# Designing a minibinder for an SRPBCC domain

A tryptophan stands out on a helix of the target, a ligand-binding SRPBCC domain-containing protein from Bacillota, beside leucine-rich strands and loops. All structures and binding outcomes here are computed, and none is measured.

Target: MLVTVKSVFNCNSDRFFDEIRKSKSLLYISKPLIKFKSLRRQLLPRELSEGKYLVKMYLLGLIPLGKQWIVITIDPNKKLIRDNGYSKLISKWDHQISLINIGNHKTLYTDAIEIDAGVLTPVIGVFAYIFYRWRQKRWKKLIKRNFNYDS

Starting binder: MSELERILSKYFSEERLKEYEKRAEEFVEYMTKDGIFKDPEEFLKLFESIVVKILKASGGAPFAELFND

Binder residues are spelled out, while three-letter names such as Trp134 belong to the target. Each variant is built on, and compared with, the best design so far, called the incumbent.

## The second helix and its surroundings

Problem: Binder glutamate 19 touches Leu62, phenylalanine 27 meets Leu33, Leu60 and Trp134, and isoleucine 36 contacts Arg133. What follows from glutamate 19 to glutamine, phenylalanine 27 to tyrosine and isoleucine 36 to valine?

Solution: Predicted binding is greatly reduced. All three keep their partners, so contacts offer no explanation, though a hydroxyl among leucines may be costly.

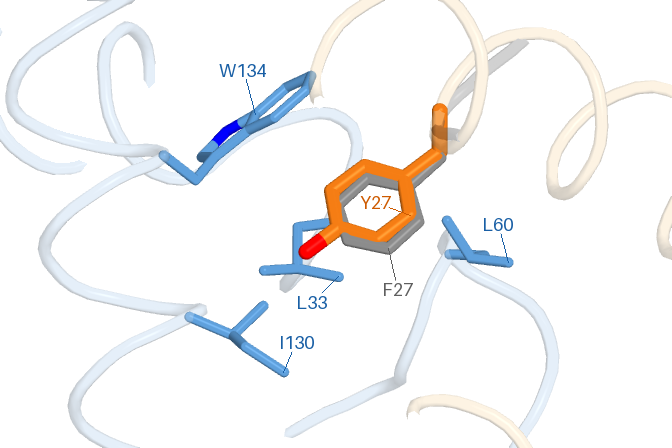
Phenylalanine 27 to tyrosine near Leu33, Leu60 and Trp134, with the old side chain gray, the new orange and target residues blue. Dashes in these pictures mark polar contacts in a single prediction; some don't hold up in repeat predictions, and the text doesn't count them.

Problem: What about phenylalanine 12 to tryptophan, glutamate 21 to arginine and proline 62 to valine? The first lies against Leu62 and Ile63, the second lacks steady contact, and the third meets Pro64 and Leu65.

Solution: Predicted binding is unchanged, and the incumbent stays. Tryptophan keeps both partners and valine keeps Pro64, probably preserving similar hydrophobic cover.

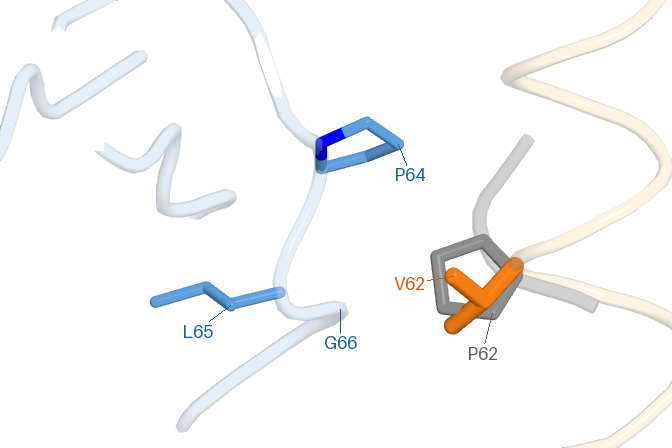
Proline 62 to valine beside Pro64, Leu65 and Gly66.

Problem: Third-helix phenylalanine 47 contacts Leu33 and Leu59, and fourth-helix phenylalanine 63 contacts Pro64. How do phenylalanine 47 to leucine and phenylalanine 63 to methionine fare?

Solution: The modelled interface deteriorates. Leucine trades Leu33 for Phe127, and methionine loses Pro64. The rings may fill these spaces better.

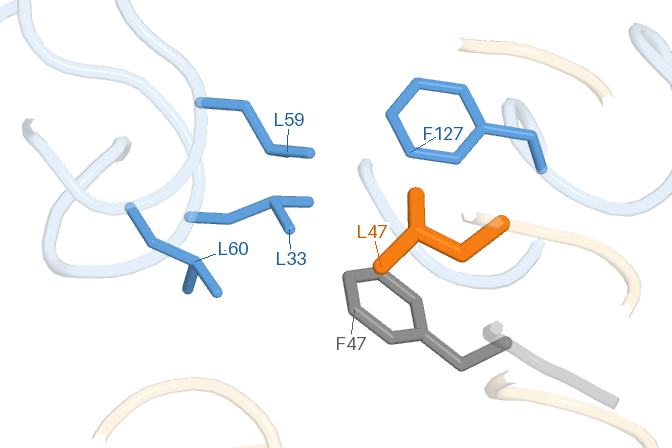
Phenylalanine 47 to leucine among Leu33, Leu59 and Phe127.

Problem: Alanine 24 grazes Leu60, valine 52 has no steady partner, and proline 62 meets Pro64 and Leu65. What comes of alanine 24 to methionine, valine 52 to alanine and proline 62 to valine?

Solution: Predicted binding is improved, making this the incumbent. Methionine reaches Leu60, valine 62 makes only glancing contact, and the third helix gains packing against Phe127 and Ile130. The longer side chain at 24 plausibly helps, but is not isolated.

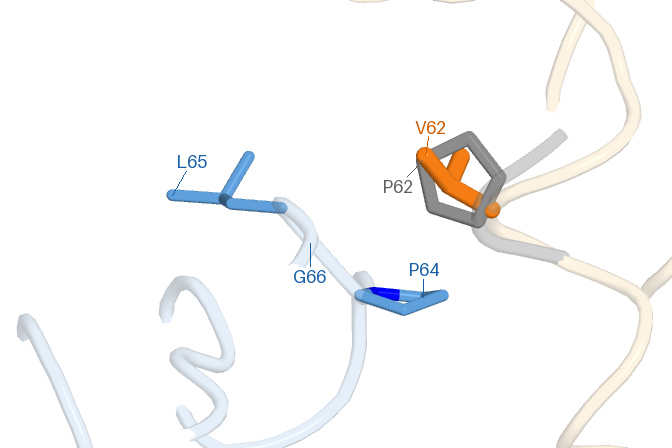
Proline 62 to valine next to Pro64 and Leu65.

## The loops and the rim

Problem: Loop isoleucine 36 rests on Arg133, and serine 58 brushes Leu89. What do isoleucine 36 to glutamate and serine 58 to glutamine do?

Solution: The pair is predicted to be strongly deleterious, leaving no reliable pose. Despite arginine's positive charge, its hydrocarbon stem may prefer a nonpolar neighbour.

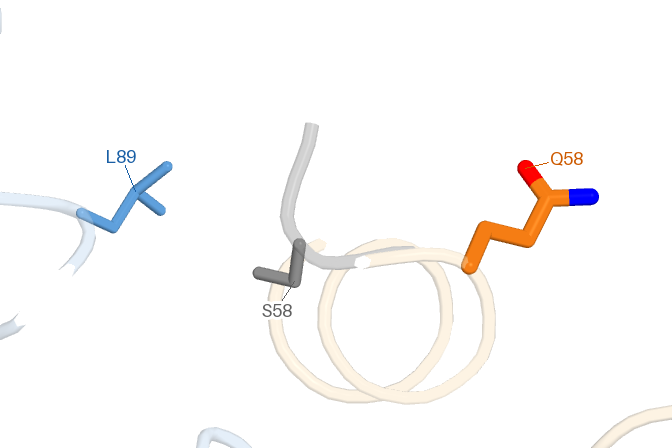
Serine 58 to glutamine near Leu89, overlaid on the earlier pose.

Problem: Phenylalanine 12 covers Leu62 and Ile63, arginine 16 hydrogen-bonds to Leu62's backbone, and phenylalanine 63 touches Pro64. What results from phenylalanine 12 to tryptophan, arginine 16 to methionine and phenylalanine 63 to tyrosine?

Solution: The set is predicted to be neutral and is not kept. Tryptophan retains its partners, while the hydrogen bond and the Pro64 contact disappear, suggesting neither is essential.

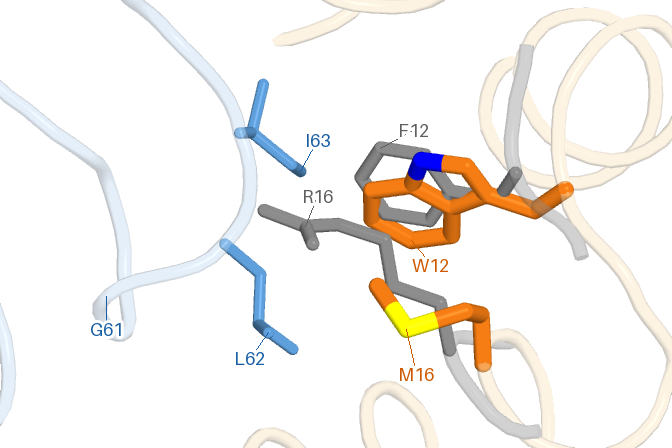
Phenylalanine 12 to tryptophan and arginine 16 to methionine beside Leu62 and Ile63.

Problem: Arginine 23 bonds to Leu60's backbone, phenylalanine 37 meets Tyr129, and glutamate 65 pairs with Lys56 and Tyr58. What follows from arginine 23 to tryptophan, phenylalanine 37 to leucine and glutamate 65 to methionine?

Solution: Predicted binding is sharply reduced, and no dependable pose emerges. Removing two polar anchors together may be responsible.

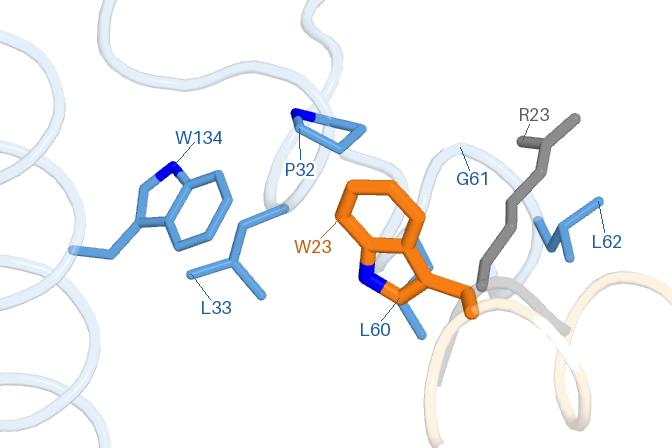
Arginine 23 to tryptophan near Leu60 and Leu62, overlaid on the earlier pose.

Problem: Arginine 16 engages Leu62, and methionine 31 lies against Trp134 and Lys137. How do arginine 16 to isoleucine and methionine 31 to tryptophan fare?

Solution: The modelled interface deteriorates severely, with no trustworthy placement. Since methionine was tolerated at 16, the lost hydrogen bond is an unlikely cause. Branching at 16 or excess bulk at 31 could be.

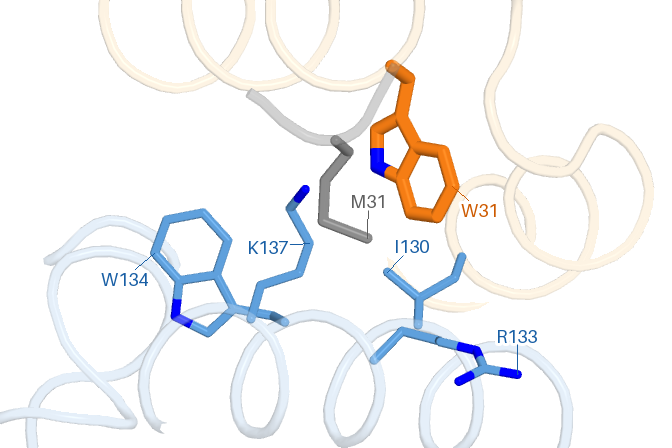
Methionine 31 to tryptophan near Arg133, Trp134 and Lys137, overlaid on the earlier pose.

## The helical face and the strands

Problem: Phenylalanine 37 touches Tyr129, isoleucine 54 spans Val123, Ile124 and Phe127, and alanine 57 meets Leu120. What about phenylalanine 37 to tyrosine, isoleucine 54 to valine and alanine 57 to valine?

Solution: Predicted binding is greatly reduced. Valine 57 adds Leu89, but the other two only graze the target. Shortening 54 while enlarging 57 may unseat the third helix.

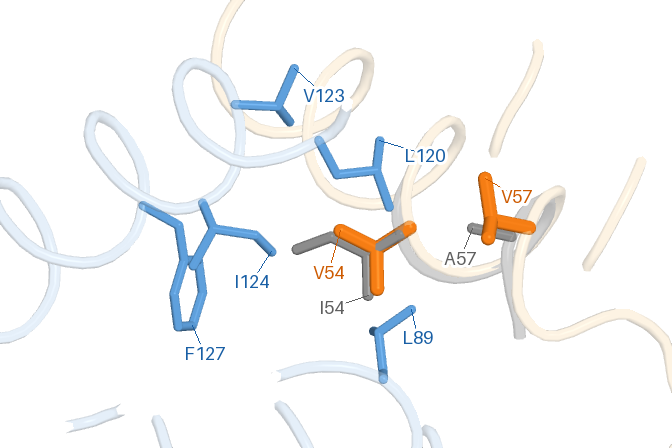
Isoleucine 54 to valine and alanine 57 to valine near Leu120, Val123 and Ile124.

Problem: Aspartate 34 forms a salt bridge with Lys137, lysine 53 leans on Val123, and phenylalanine 63 meets Pro64. What comes of aspartate 34 to glutamate, lysine 53 to serine and phenylalanine 63 to histidine?

Solution: The combination is predicted to be deleterious. Glutamate exchanges the salt bridge for a backbone hydrogen bond, serine scarcely reaches Val123, and histidine leaves Pro64. Small losses may accumulate.

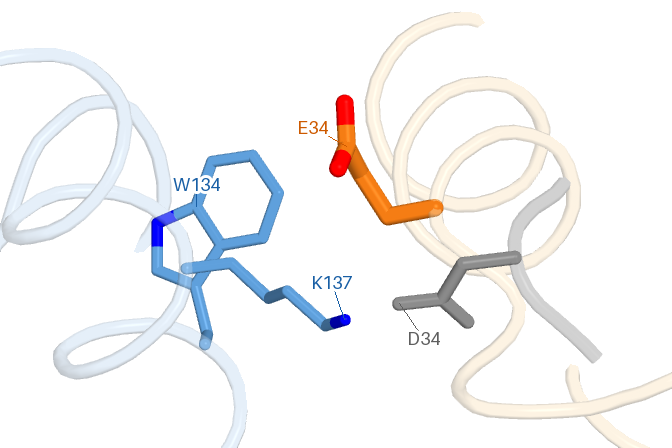
Aspartate 34 to glutamate beside Trp134 and Lys137.

Problem: Tyrosine 30 contacts Trp134 and Lys137, phenylalanine 43 covers Ile130, and glutamate 65 bonds to Lys56 and Tyr58. What do tyrosine 30 to serine, phenylalanine 43 to valine and glutamate 65 to leucine do?

Solution: The modelled interface deteriorates. Serine keeps only Trp134, valine loses Ile130, and leucine packs against the strands without polar bonds. Lost bulk and lost charge may both matter.

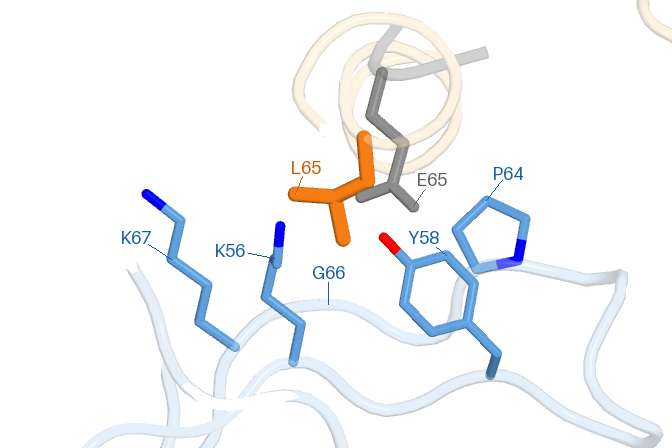
Glutamate 65 to leucine near Lys56, Tyr58 and Pro64.

Problem: Glutamate 21 lacks a steady partner, isoleucine 50 meets Val123, Val126 and Phe127, and valine 62 skims Pro64. What results from glutamate 21 to methionine, isoleucine 50 to valine and valine 62 to proline?

Solution: The incumbent stands, as predicted binding is unchanged. Valine 50 keeps all three partners, so one carbon seems dispensable there. Proline's closer packing brings no evident gain.

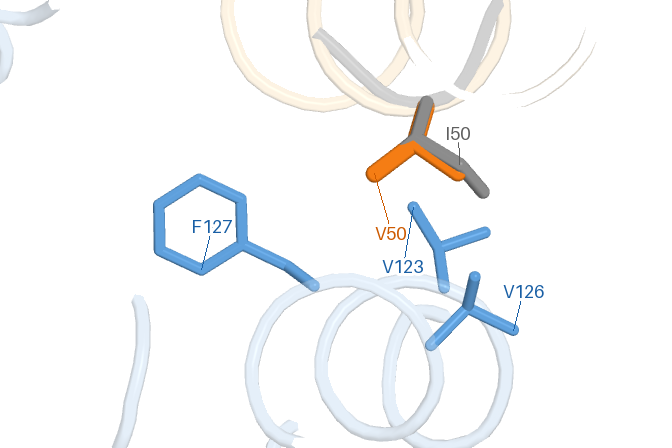
Isoleucine 50 to valine against Val123, Val126 and Phe127.

Problem: First-helix leucine 8 and nearby phenylalanine 12 cover Ile63, while glutamate 65 engages Lys56 and Tyr58. What follows from leucine 8 to tyrosine, phenylalanine 12 to aspartate and glutamate 65 to leucine?

Solution: The modelled interface deteriorates sharply. Positions 8 and 12 lose contact, the binder shifts, and leucine 65 lands on Trp93. Aspartate is probably a poor match for the hydrophobic strand.

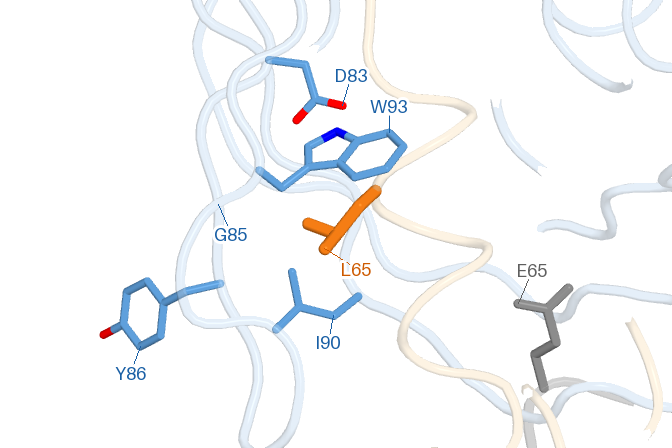
Glutamate 65 to leucine near Ile90 and Trp93, with the old binder overlaid on the new pose.

## Around Trp134 and Ile63

Problem: Tyrosine 30 and methionine 31, late in the second helix, both contact Trp134 and Lys137. How do tyrosine 30 to leucine and methionine 31 to phenylalanine fare?

Solution: The pair is predicted to be beneficial and becomes the incumbent. Leucine keeps Trp134, while phenylalanine spans Ile130, Arg133 and Trp134. A single ring may fit where tryptophan was too large, though neither substitution is tested alone.

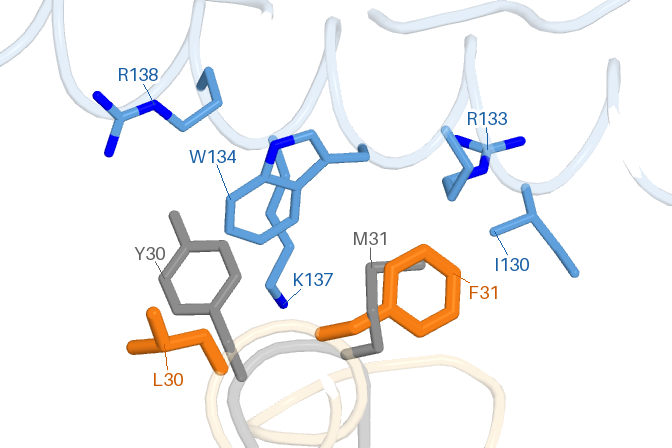
Tyrosine 30 to leucine and methionine 31 to phenylalanine around Ile130, Arg133 and Trp134.

Problem: Phenylalanine 12 lies on Leu62 and Ile63, and serine 58 brushes Leu89. What about phenylalanine 12 to tryptophan with serine 58 to glutamine?

Solution: Predicted binding is unchanged, so neither is adopted. Tryptophan keeps its partners and glutamine bonds to Leu65's backbone, while positions 16 and 19 release Leu62. Glutamine's tolerance here points to glutamate 36 as the earlier culprit.

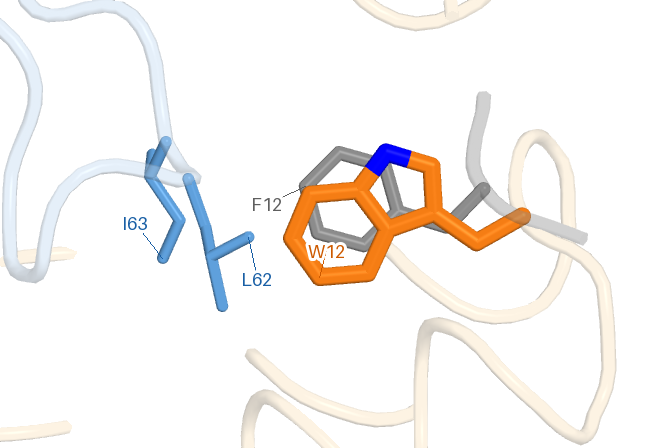
Phenylalanine 12 to tryptophan beside Leu62 and Ile63.

Problem: Lysine 33 makes a backbone hydrogen bond with Lys137, and leucine 55 rests on Ile63. What do lysine 33 to alanine and leucine 55 to asparagine do?

Solution: Predicted binding is greatly reduced. Both positions lose steady contact, and the third helix also releases Leu33 and part of its hold on Phe127. A polar amide likely disrupts this hydrophobic face.

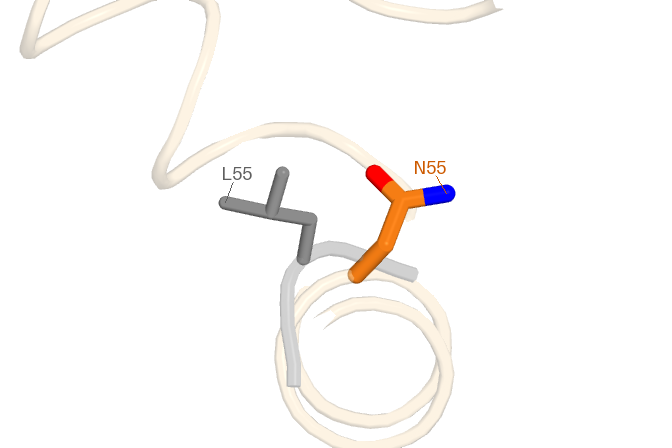
Leucine 55 to asparagine, with the old binder overlaid on the new pose and no target residue close enough to draw.

Problem: Phenylalanine 31 spans Ile130, Arg133 and Trp134, and isoleucine 36 touches Arg133. What comes of phenylalanine 31 to methionine and isoleucine 36 to glutamate?

Solution: The pair is predicted to be strongly deleterious, without a credible pose. Earlier incumbents dock with methionine 31, so glutamate is again the likelier cause.

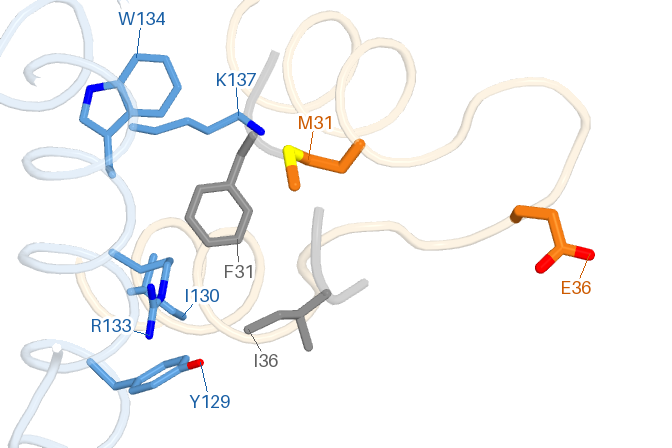
Phenylalanine 31 to methionine and isoleucine 36 to glutamate near Arg133 and Trp134, overlaid on the earlier pose.

## What the site favors

The best design carries alanine 24 to methionine, tyrosine 30 to leucine, methionine 31 to phenylalanine, valine 52 to alanine and proline 62 to valine. Its interface is confidently modelled, and predicted binding is improved over the start.

Final binder: MSELERILSKYFSEERLKEYEKRMEEFVELFTKDGIFKDPEEFLKLFESIVAKILKASGGAVFAELFND

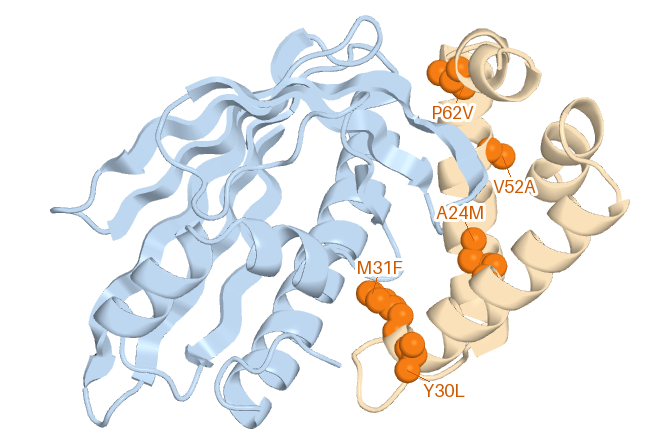
The final complex, with the target pale blue, the binder pale orange and side chains that differ from the start as orange spheres.

The predictions favor broad hydrophobic cover, although every inference comes from combined substitutions. Around Trp134, they favor phenylalanines 27 and 31, leucine 30 and isoleucine 36. Methionine 24 covers Leu60, while leucines 8 and 55 and an aromatic at 12 cover Ile63. Phenylalanines 43 and 47, isoleucine or valine at 50, and isoleucine 54 line the target helix. Arginine 23 and glutamate 65 supply polar anchors at the edges.

Positions 21, 58 and 62 appear permissive. The predictions disfavor acidic residues at 12 or 36, tyrosine at 27, tryptophan at 23 or 31, asparagine at 55, nonpolar replacements at 65, and smaller side chains at 43, 47 or 54.